Mutating a minibinder against an Azospirillum DUF882 domain-containing protein

The target is a DUF882 domain-containing protein from Azospirillum.

Target sequence: MDQPAAAALTRRGIFGLGAAVAVGVCDSRSAAAWEPAPERTLRIYNCLTGESFDGIYWAEGRPVAEAMARIDWVLRDHRSDDCHRIDLALLNRLSEMQEKLDSQHPFEVLSAFRSQETNRRVKGAATGSLHLQGRAVDLRLQGRRAVDLYRCALSFGDGGAGCYAKRNFVHVDTGPTRRWMGA

Starting binder sequence: MITKEEAVAAIRSGKLSFRTITFVAAFLRRFEAQGPSEEELAEVKELRGDFVDLVLRLLAEEKEEEQ

In silico complex, binder last:
Amino acid sequence: MDQPAAAALTRRGIFGLGAAVAVGVCDSRSAAAWEPAPERTLRIYNCLTGESFDGIYWAEGRPVAEAMARIDWVLRDHRSDDCHRIDLALLNRLSEMQEKLDSQHPFEVLSAFRSQETNRRVKGAATGSLHLQGRAVDLRLQGRRAVDLYRCALSFGDGGAGCYAKRNFVHVDTGPTRRWMGA
Amino acid sequence: MITKEEAVAAIRSGKLSFRTITFVAAFLRRFEAQGPSEEELAEVKELRGDFVDLVLRLLAEEKEEEQ
Repeated sequence: MDQPAAAALTRRGIFGLGAAVAVGVCDSRSAAAWEPAPERTLRIYNCLTGESFDGIYWAEGRPVAEAMARIDWVLRDHRSDDCHRIDLALLNRLSEMQEKLDSQHPFEVLSAFRSQETNRRVKGAATGSLHLQGRAVDLRLQGRRAVDLYRCALSFGDGGAGCYAKRNFVHVDTGPTRRWMGA
Repeated sequence: MITKEEAVAAIRSGKLSFRTITFVAAFLRRFEAQGPSEEELAEVKELRGDFVDLVLRLLAEEKEEEQ
């Protein structure tokens, strides 16, 4: 059925919405679930600096400005401190992955935005790397293997994902759909 | 838990491993937090820069280190 996800909201997810208040004559809350603009959350931790973000970055149908700025800072080029707007689609994918993995630990970020100068210092990095555009992240998660994160990323069907099982990290990006297993 | 000597050696030798990244990062943060002298603070800052460079090399998507 084209509503299975919606049907999952009643007592399971929506019960706490005060359905009893359904002063329903005005359909106050009944239609509120039609296309909820749910709050989107993210928990990230920069392993190299100890900086983190844990909170809501999307609410009321738009990005939360202060959260976006903090996320850009946490995910900045930690060699140069250059800051770049992180792709909202990337944040959305990470939030979806975090919910599906059902972990309370933040993603441990190893690298995200790279300035051109920093990218040139990375041997073998592509000159058109999506890290240069704030569209890619290298990450891991306490208590989960890189292959588990990789499979989670694959389950969403699009974007780039690479698994580096021996090095225990995953690359996730919002570029063309592609998959690889690295060393 | 790695020692100071192990962390400094890992960074300065250029032989940082993925297993030790978190421990080295945590050591650097604790060292900085302990209120070091100005000379020690300058050393920590330099070590942190070198540490970040090494982590980026470990994340390289192509050939292994050939050093």

Every structure and every change in binding described here is a computational prediction, unconfirmed by measurement.

1. Is binding gained or reduced with the binder mutations L58K, L59A and A60E? Greatly reduced, the prediction says, so the starting sequence remains the working design. In the binder's third helix, the L58 backbone hydrogen-bonds to target R167, L59 rests against target L110 and F169, and A60 meets target V122. The variant has no reliable placement on the target. Shortening L59 may remove useful nonpolar contact, but this round cannot separate the three mutations.

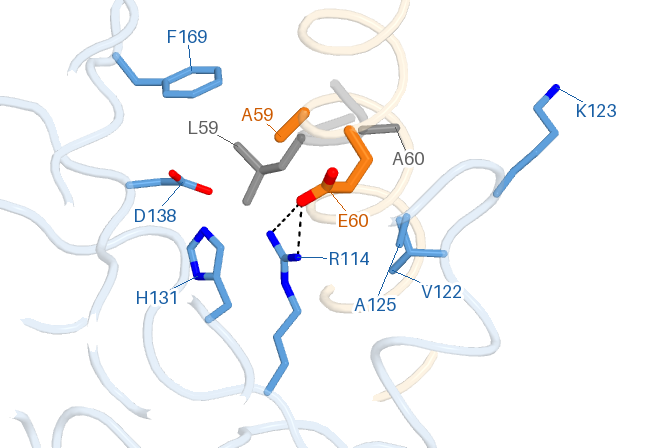
L59A and A60E are shown near target R114, V122 and F169, with old side chains in gray, new ones in orange and target residues in blue. Here and below, any dashes link polar atoms that lie close in one sampled model; the text counts only contacts that most of the models share.

2. If we introduce R48Y, F51Y and D53Q, should we expect the binder to improve? No, expect a steep decline, and the mutations are dropped. In the third helix, R48 hydrogen-bonds to the backbone of target L48, F51 lies against that leucine, and D53 forms salt bridges with target R79 and R121. Glutamine lacks the charge for those bridges, which may contribute, but the variant yields no trustworthy complex in which to check.

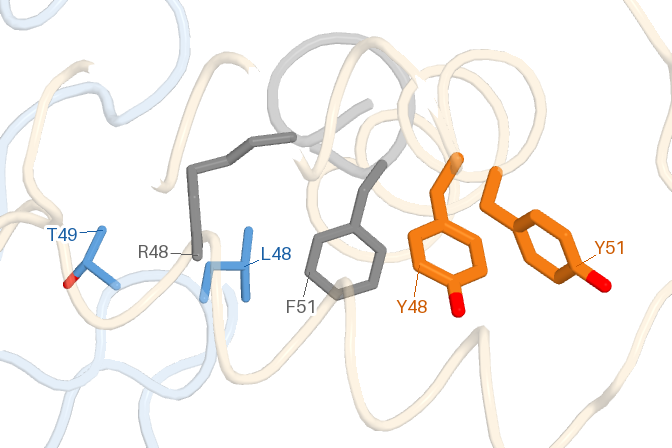
R48Y and F51Y appear beside target L48 and T49, with the variant overlaid on the earlier design's pose.

3. Which is predicted to bind more strongly, the G49W variant or the working design? The working design, by far, and it stays. G49, in the third helix, only grazes target R79. Tryptophan puts a large ring where there was no side chain, but this variant cannot be placed with confidence, so the contacts leave the loss unexplained.

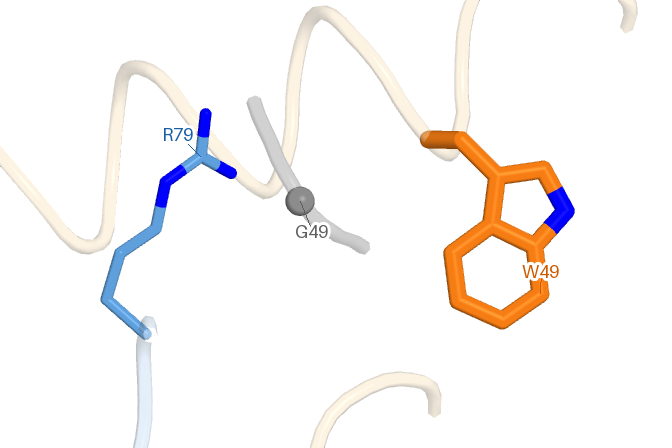
G49W is drawn near target R79, with the variant superimposed on the earlier design's pose.

4. Is L59V likely to hurt the interaction with the target? No, predicted binding stays about the same, and the working design keeps its leucine. Valine at this third-helix position preserves the contacts with target L110 and F169 and also touches target D138. This nonpolar patch seems to accept a somewhat smaller branched side chain.

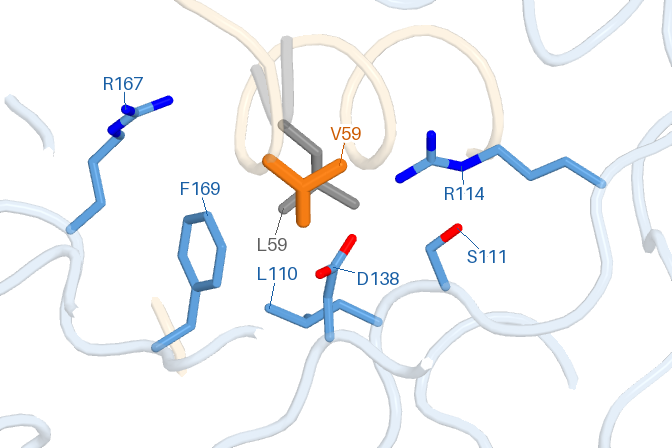
L59V is shown with target L110, D138 and F169.

5. Is binding gained or reduced with F18D, G49T and V55W? Sharply reduced in the prediction, so none is kept. F18, in the second helix, sits against target R167 and F169. In the third helix, G49 skims target R79 and V55 leans on target L48. No dependable bound arrangement emerges for the variant. Trading an aromatic ring for a charge, or crowding target L48 with tryptophan, could each be costly, though neither is isolated here.

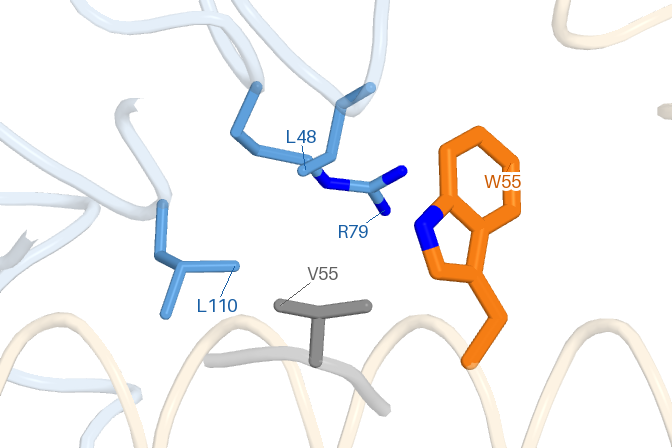
V55W appears with target L48, R79 and L110, with the variant overlaid on the earlier design's pose.

6. If we introduce A25G, should we expect the binder to improve? Yes, a large improvement is expected, and A25G enters the working design. A25, in the second helix, makes only faint contact with target C47, while glycine lightly brushes target C47, L48 and T49. The firmer gains are nearby: binder I21 now settles against target C47 and L110, and binder F18 also reaches that leucine. Removing a methyl group plausibly lets the helix sit closer, bringing its larger side chains into play.

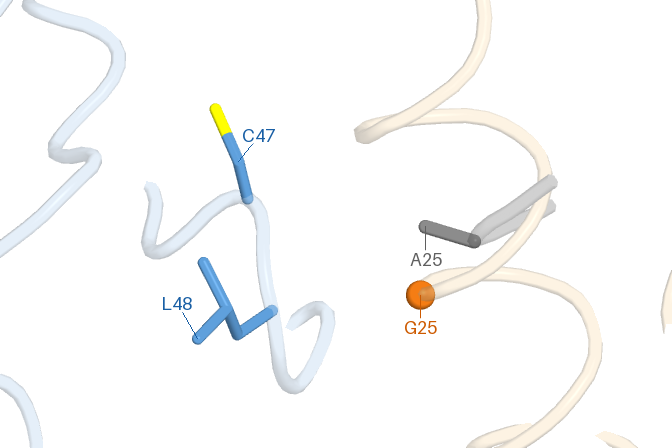
A25G is shown next to target C47 and L48.

7. How does A26I rank against the working design? The working design is predicted to bind more strongly and is retained. At this second-helix position, alanine and isoleucine alike scarcely reach target Y45. The extra bulk earns no new contact, and the contacts do not reveal why it does harm.

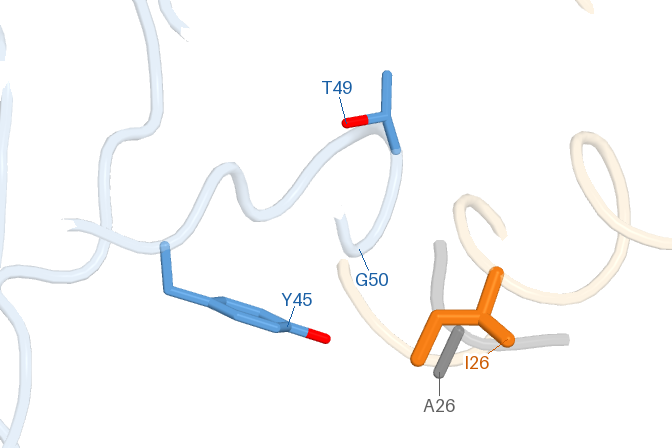
A26I is drawn with target Y45, T49 and G50.

8. Are I21F, A60Y and E66L likely to hurt the interaction? Yes, the predicted harm is severe, and all three are discarded. F21 keeps the isoleucine's contacts with target C47 and L110. Where A60 hardly engages, Y60 hydrogen-bonds to target R114 and D138, touches target V122 and F169, and bonds through its backbone to target R167. In the binder's terminal loop, L66 gives up the glutamate's contact with target W180.

The whole binder also shifts: F18 leaves target F169, and T22 loses both target Y45 and its hydrogen bond to target R140. The new contacts apparently fail to make up for a displaced second helix.

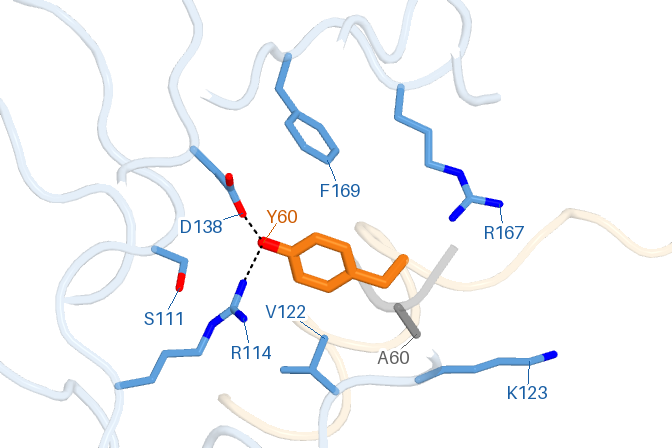
A60Y is shown among target R114, V122, D138, R167 and F169.

9. Is binding gained or reduced with K63I? Predicted binding is greatly reduced, so the lysine stays. K63 lies late in the third helix and has only a glancing contact with target Y164, yet the variant has no convincing position on the target. Isoleucine replaces a flexible, charged side chain with a branched, nonpolar one, but so faint a contact does not explain so large a loss.

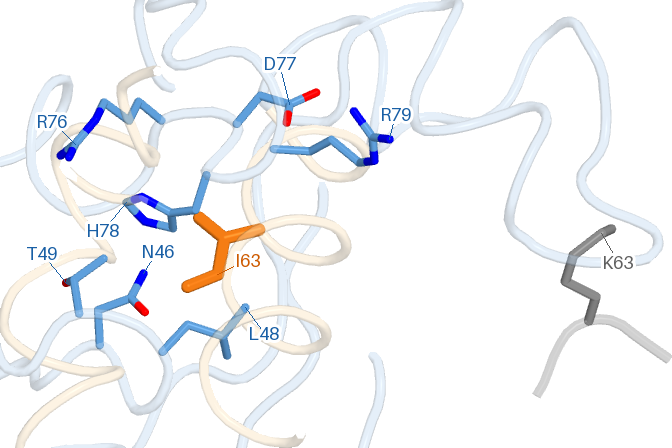
K63I is drawn with target L48, T49, H78 and R79, with the variant superimposed on the earlier design's pose.

10. If we introduce T22V, L59A and A60E, should we expect an improvement? No, expect a large decline, leaving the working design as it is. Valine lacks the hydroxyl of T22, and it exchanges the hydrogen bond to target R140 and contact with target Y45 for contact with target C47. A59 still reaches target F169 but loses target L110 and a backbone hydrogen bond to target R167. E60 gains a salt bridge with target R114.

The binder shifts, and its F18 again parts from target F169. The losses at binder positions 22 and 59 look like the probable causes, although their shares are unknown.

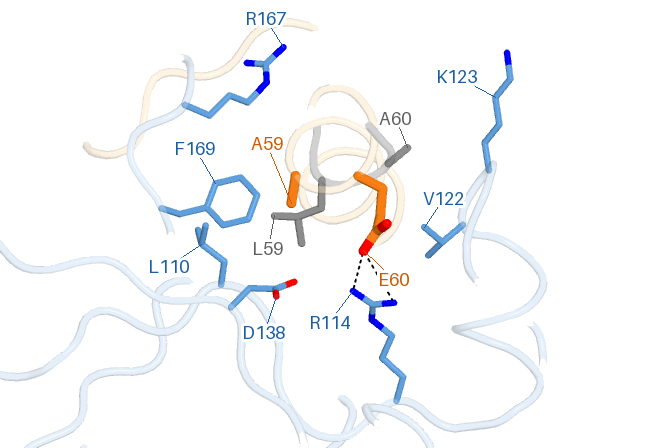
A60E and L59A appear with target L110, R114, V122 and F169.

11. Which should bind more strongly, the working design or a variant with F18I, V52M and A60G? The working design comes out ahead in the prediction and is kept. I18 retains target L110 and R167 and the backbone hydrogen bond to target R140, but loses target F169. M52, in the third helix, touches target L48, H78 and R79 just as valine does, and G60 adds a backbone hydrogen bond to target R167. Elsewhere, binder E62 leaves target Y164. Reduced contact with the target's aromatic rings may matter, but no single mutation can be blamed.

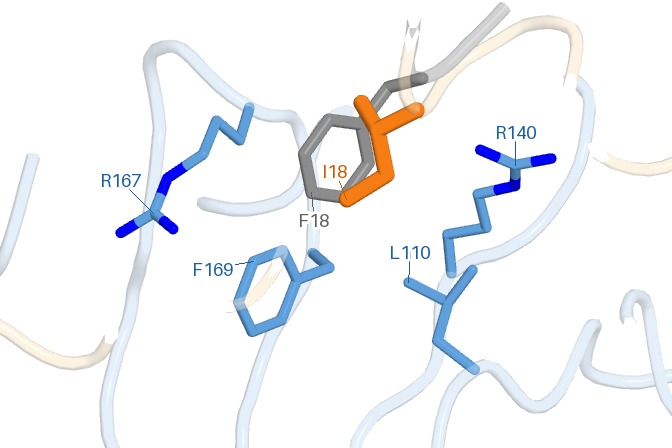
F18I is shown with target L110, R140, R167 and F169.

12. Is A60E likely to hurt the interaction? No, it is predicted to help, and it joins the working design. Alanine only skims this part of the target, whereas glutamate forms a salt bridge with target R114 and lies along target V122 and A125. Binder E62 also gains a hydrogen bond to the backbone of target K166. These gains seem to outweigh the like charge of nearby target D138. The result suggests that the losses in rounds 1 and 10 depend on the accompanying mutations, which include L59A both times.

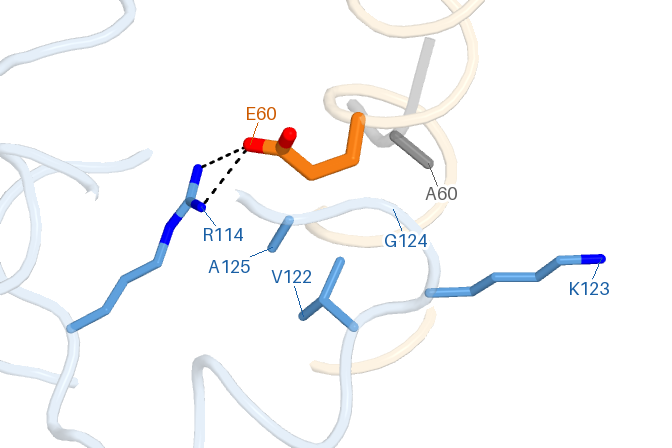
A60E is drawn beside target R114, V122 and A125.

13. Is binding gained or reduced with G49W, L59I and E65A? Gained, according to the prediction, and all three are carried forward. W49 lies against target R79 and hydrogen-bonds to its backbone, where glycine made little contact. I59 keeps the leucine's hold on target L110 and F169. A65, at the end of the third helix, surrenders a salt bridge with target K166. Meanwhile binder L58 lets go of target R167, and binder E62 forms a salt bridge with that arginine while losing its bond to the target K166 backbone.

No mutation earns the credit alone. G49W fares very badly in round 3, so its effect appears to depend on the rest of the binder, which by now also includes A25G and A60E.

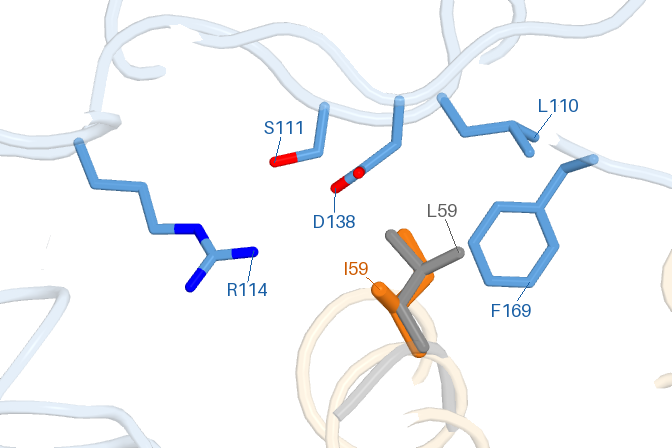
L59I is shown near target L110, D138 and F169.

14. If we introduce F18D, should we expect the binder to improve? No, expect a severe decline, so the phenylalanine remains. F18 nestles among target L110, R167 and F169, with its backbone hydrogen-bonded to target R140. The aspartate variant gives no credible complex. Although target arginines are close by, this site appears to need a broad nonpolar surface that a short, charged side chain cannot supply.

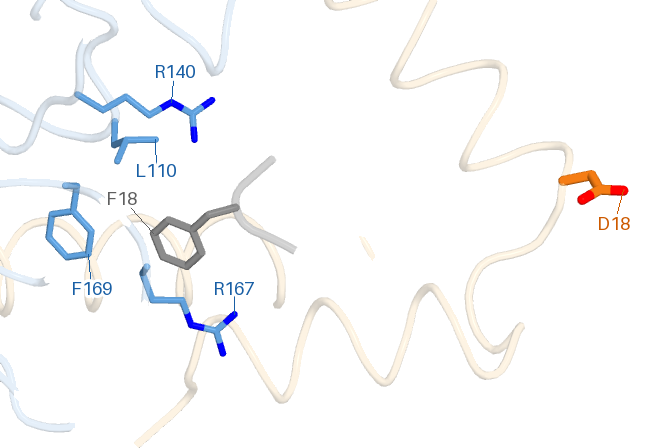
F18D appears with target L110, R140, R167 and F169, with the variant overlaid on the earlier design's pose.

15. How does a variant with R19E, F51M and E62L rank against the working design? The working design is predicted to bind far more strongly and is unchanged. R19, in the second helix, just reaches target R140, and F51 rests on target L48. E62, in the third helix, contacts target Y164 and F169 and pairs with the charge of target R167. The variant's placement is too uncertain to read. Losing that salt bridge or the F51 ring could contribute, as could the charge reversal.

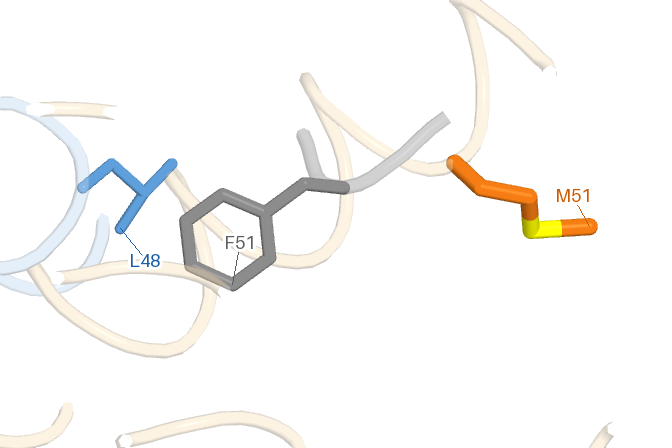
F51M is drawn by target L48, with the variant superimposed on the earlier design's pose.

16. Is F51W likely to hurt the interaction? Yes, a large loss is predicted, and the mutation is set aside. Phenylalanine fits against target L48, while the tryptophan variant cannot be reliably positioned. Being aromatic is evidently not enough, and ring size or shape may matter. The tyrosine and methionine variants agree with that reading, though both carry other mutations.

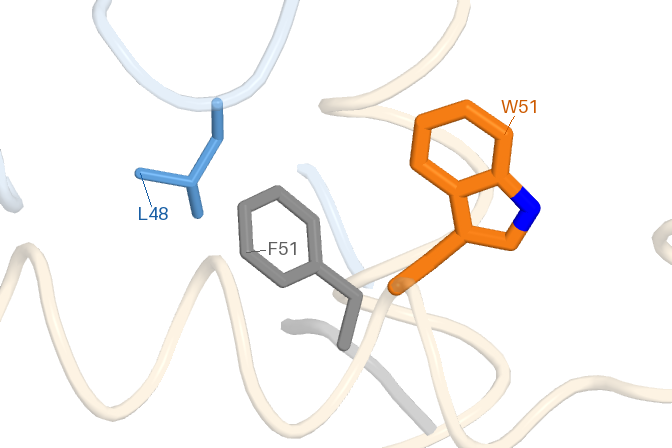
F51W is shown beside target L48, with the variant overlaid on the earlier design's pose.

17. Is binding gained or reduced with W49K, V55N and I59F? Computed binding is much reduced, and none is adopted. K49 still touches target R79 but loses the hydrogen bond to its backbone. N55 puts a polar amide against target L48 in place of a nonpolar valine. F59 keeps target F169 and engages target R167, but leaves target L110. Binder I21 also loses target L110, and binder F18 loses target F169 and its backbone bond to target R140. The combination seems to disturb the nonpolar center of the interface.

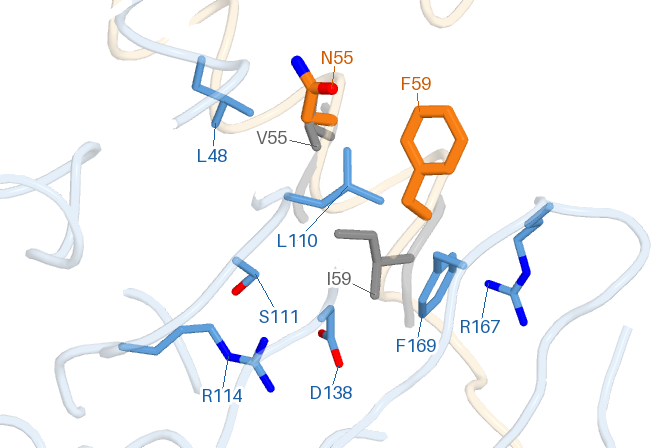
I59F and V55N appear with target L48, L110, R167 and F169.

18. If we introduce K63T, should we expect the binder to improve? No, expect a decline, so the lysine is kept. K63 is far more engaged than in round 9: despite the like charge of nearby target R114, it forms a salt bridge with target D138, hydrogen-bonds to target H131 and H171, and lies against target Y164. Threonine makes no lasting target contact, and binder E62 slips off target Y164 and F169. The lysine's reach and charge probably both count here.

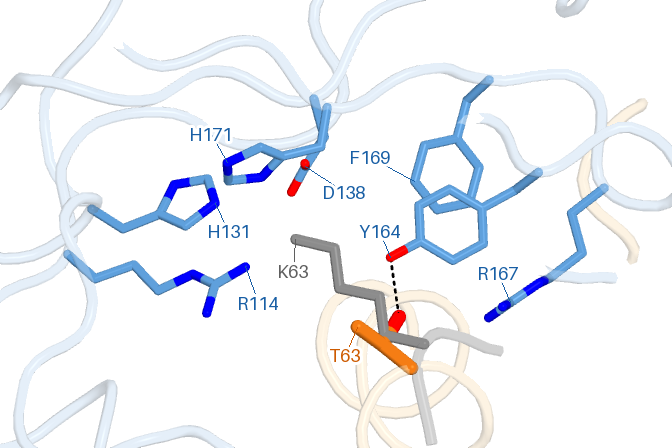
K63T is shown with target R114, H131, D138, Y164 and H171.

The best design overall comes from round 13. It carries A25G, G49W, L59I, A60E and E65A, has a confidently modelled interface, and is predicted to bind far better than the starting binder.

Final binder sequence: MITKEEAVAAIRSGKLSFRTITFVGAFLRRFEAQGPSEEELAEVKELRWDFVDLVLRLIEEEKEAEQ

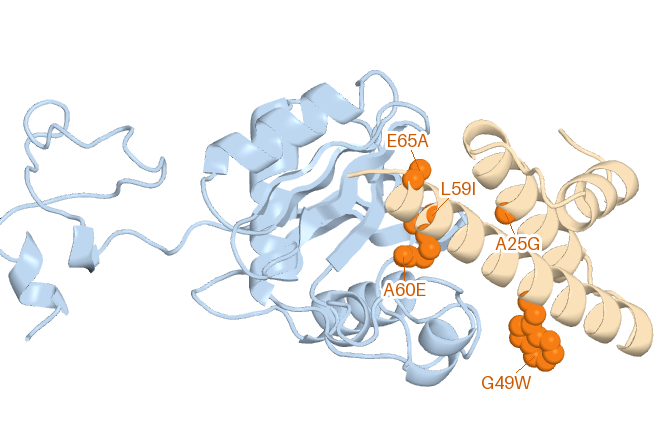
The whole final complex is shown with the target in pale blue, the binder in pale orange and the side chains that differ from the start as orange spheres.

What does this target want from a binder? The predictions favor a closely fitted nonpolar center built from two helices. Binder F18, I21 and I59 cover the patch formed by target C47, L110 and F169. Phenylalanine is preferred at position 18, and a medium aliphatic side chain such as leucine, valine or isoleucine suits position 59. Binder F51, V52 and V55 surround target L48, with phenylalanine favored at 51. Glycine at binder position 25 gives the largest predicted gain, apparently by letting its neighbors reach the target.

Around that center, the predictions favor polar partners for the target's arginines: binder T22 for R140, D53 for R79 and R121, E60 for R114, and E62 for R167. Of these, only E60 is tested alone. A lysine at binder position 63 suits target D138, H131 and H171, while binder W49 engages target R79 but succeeds only alongside other mutations.

The predictions argue against aspartate at binder position 18, isoleucine at 26, tryptophan at 51, and isoleucine or threonine at 63. With less certainty, since the evidence comes from combinations, they also discourage alanine or phenylalanine at 59 and changes that pull binder F18 away from target F169, even when new contacts appear elsewhere.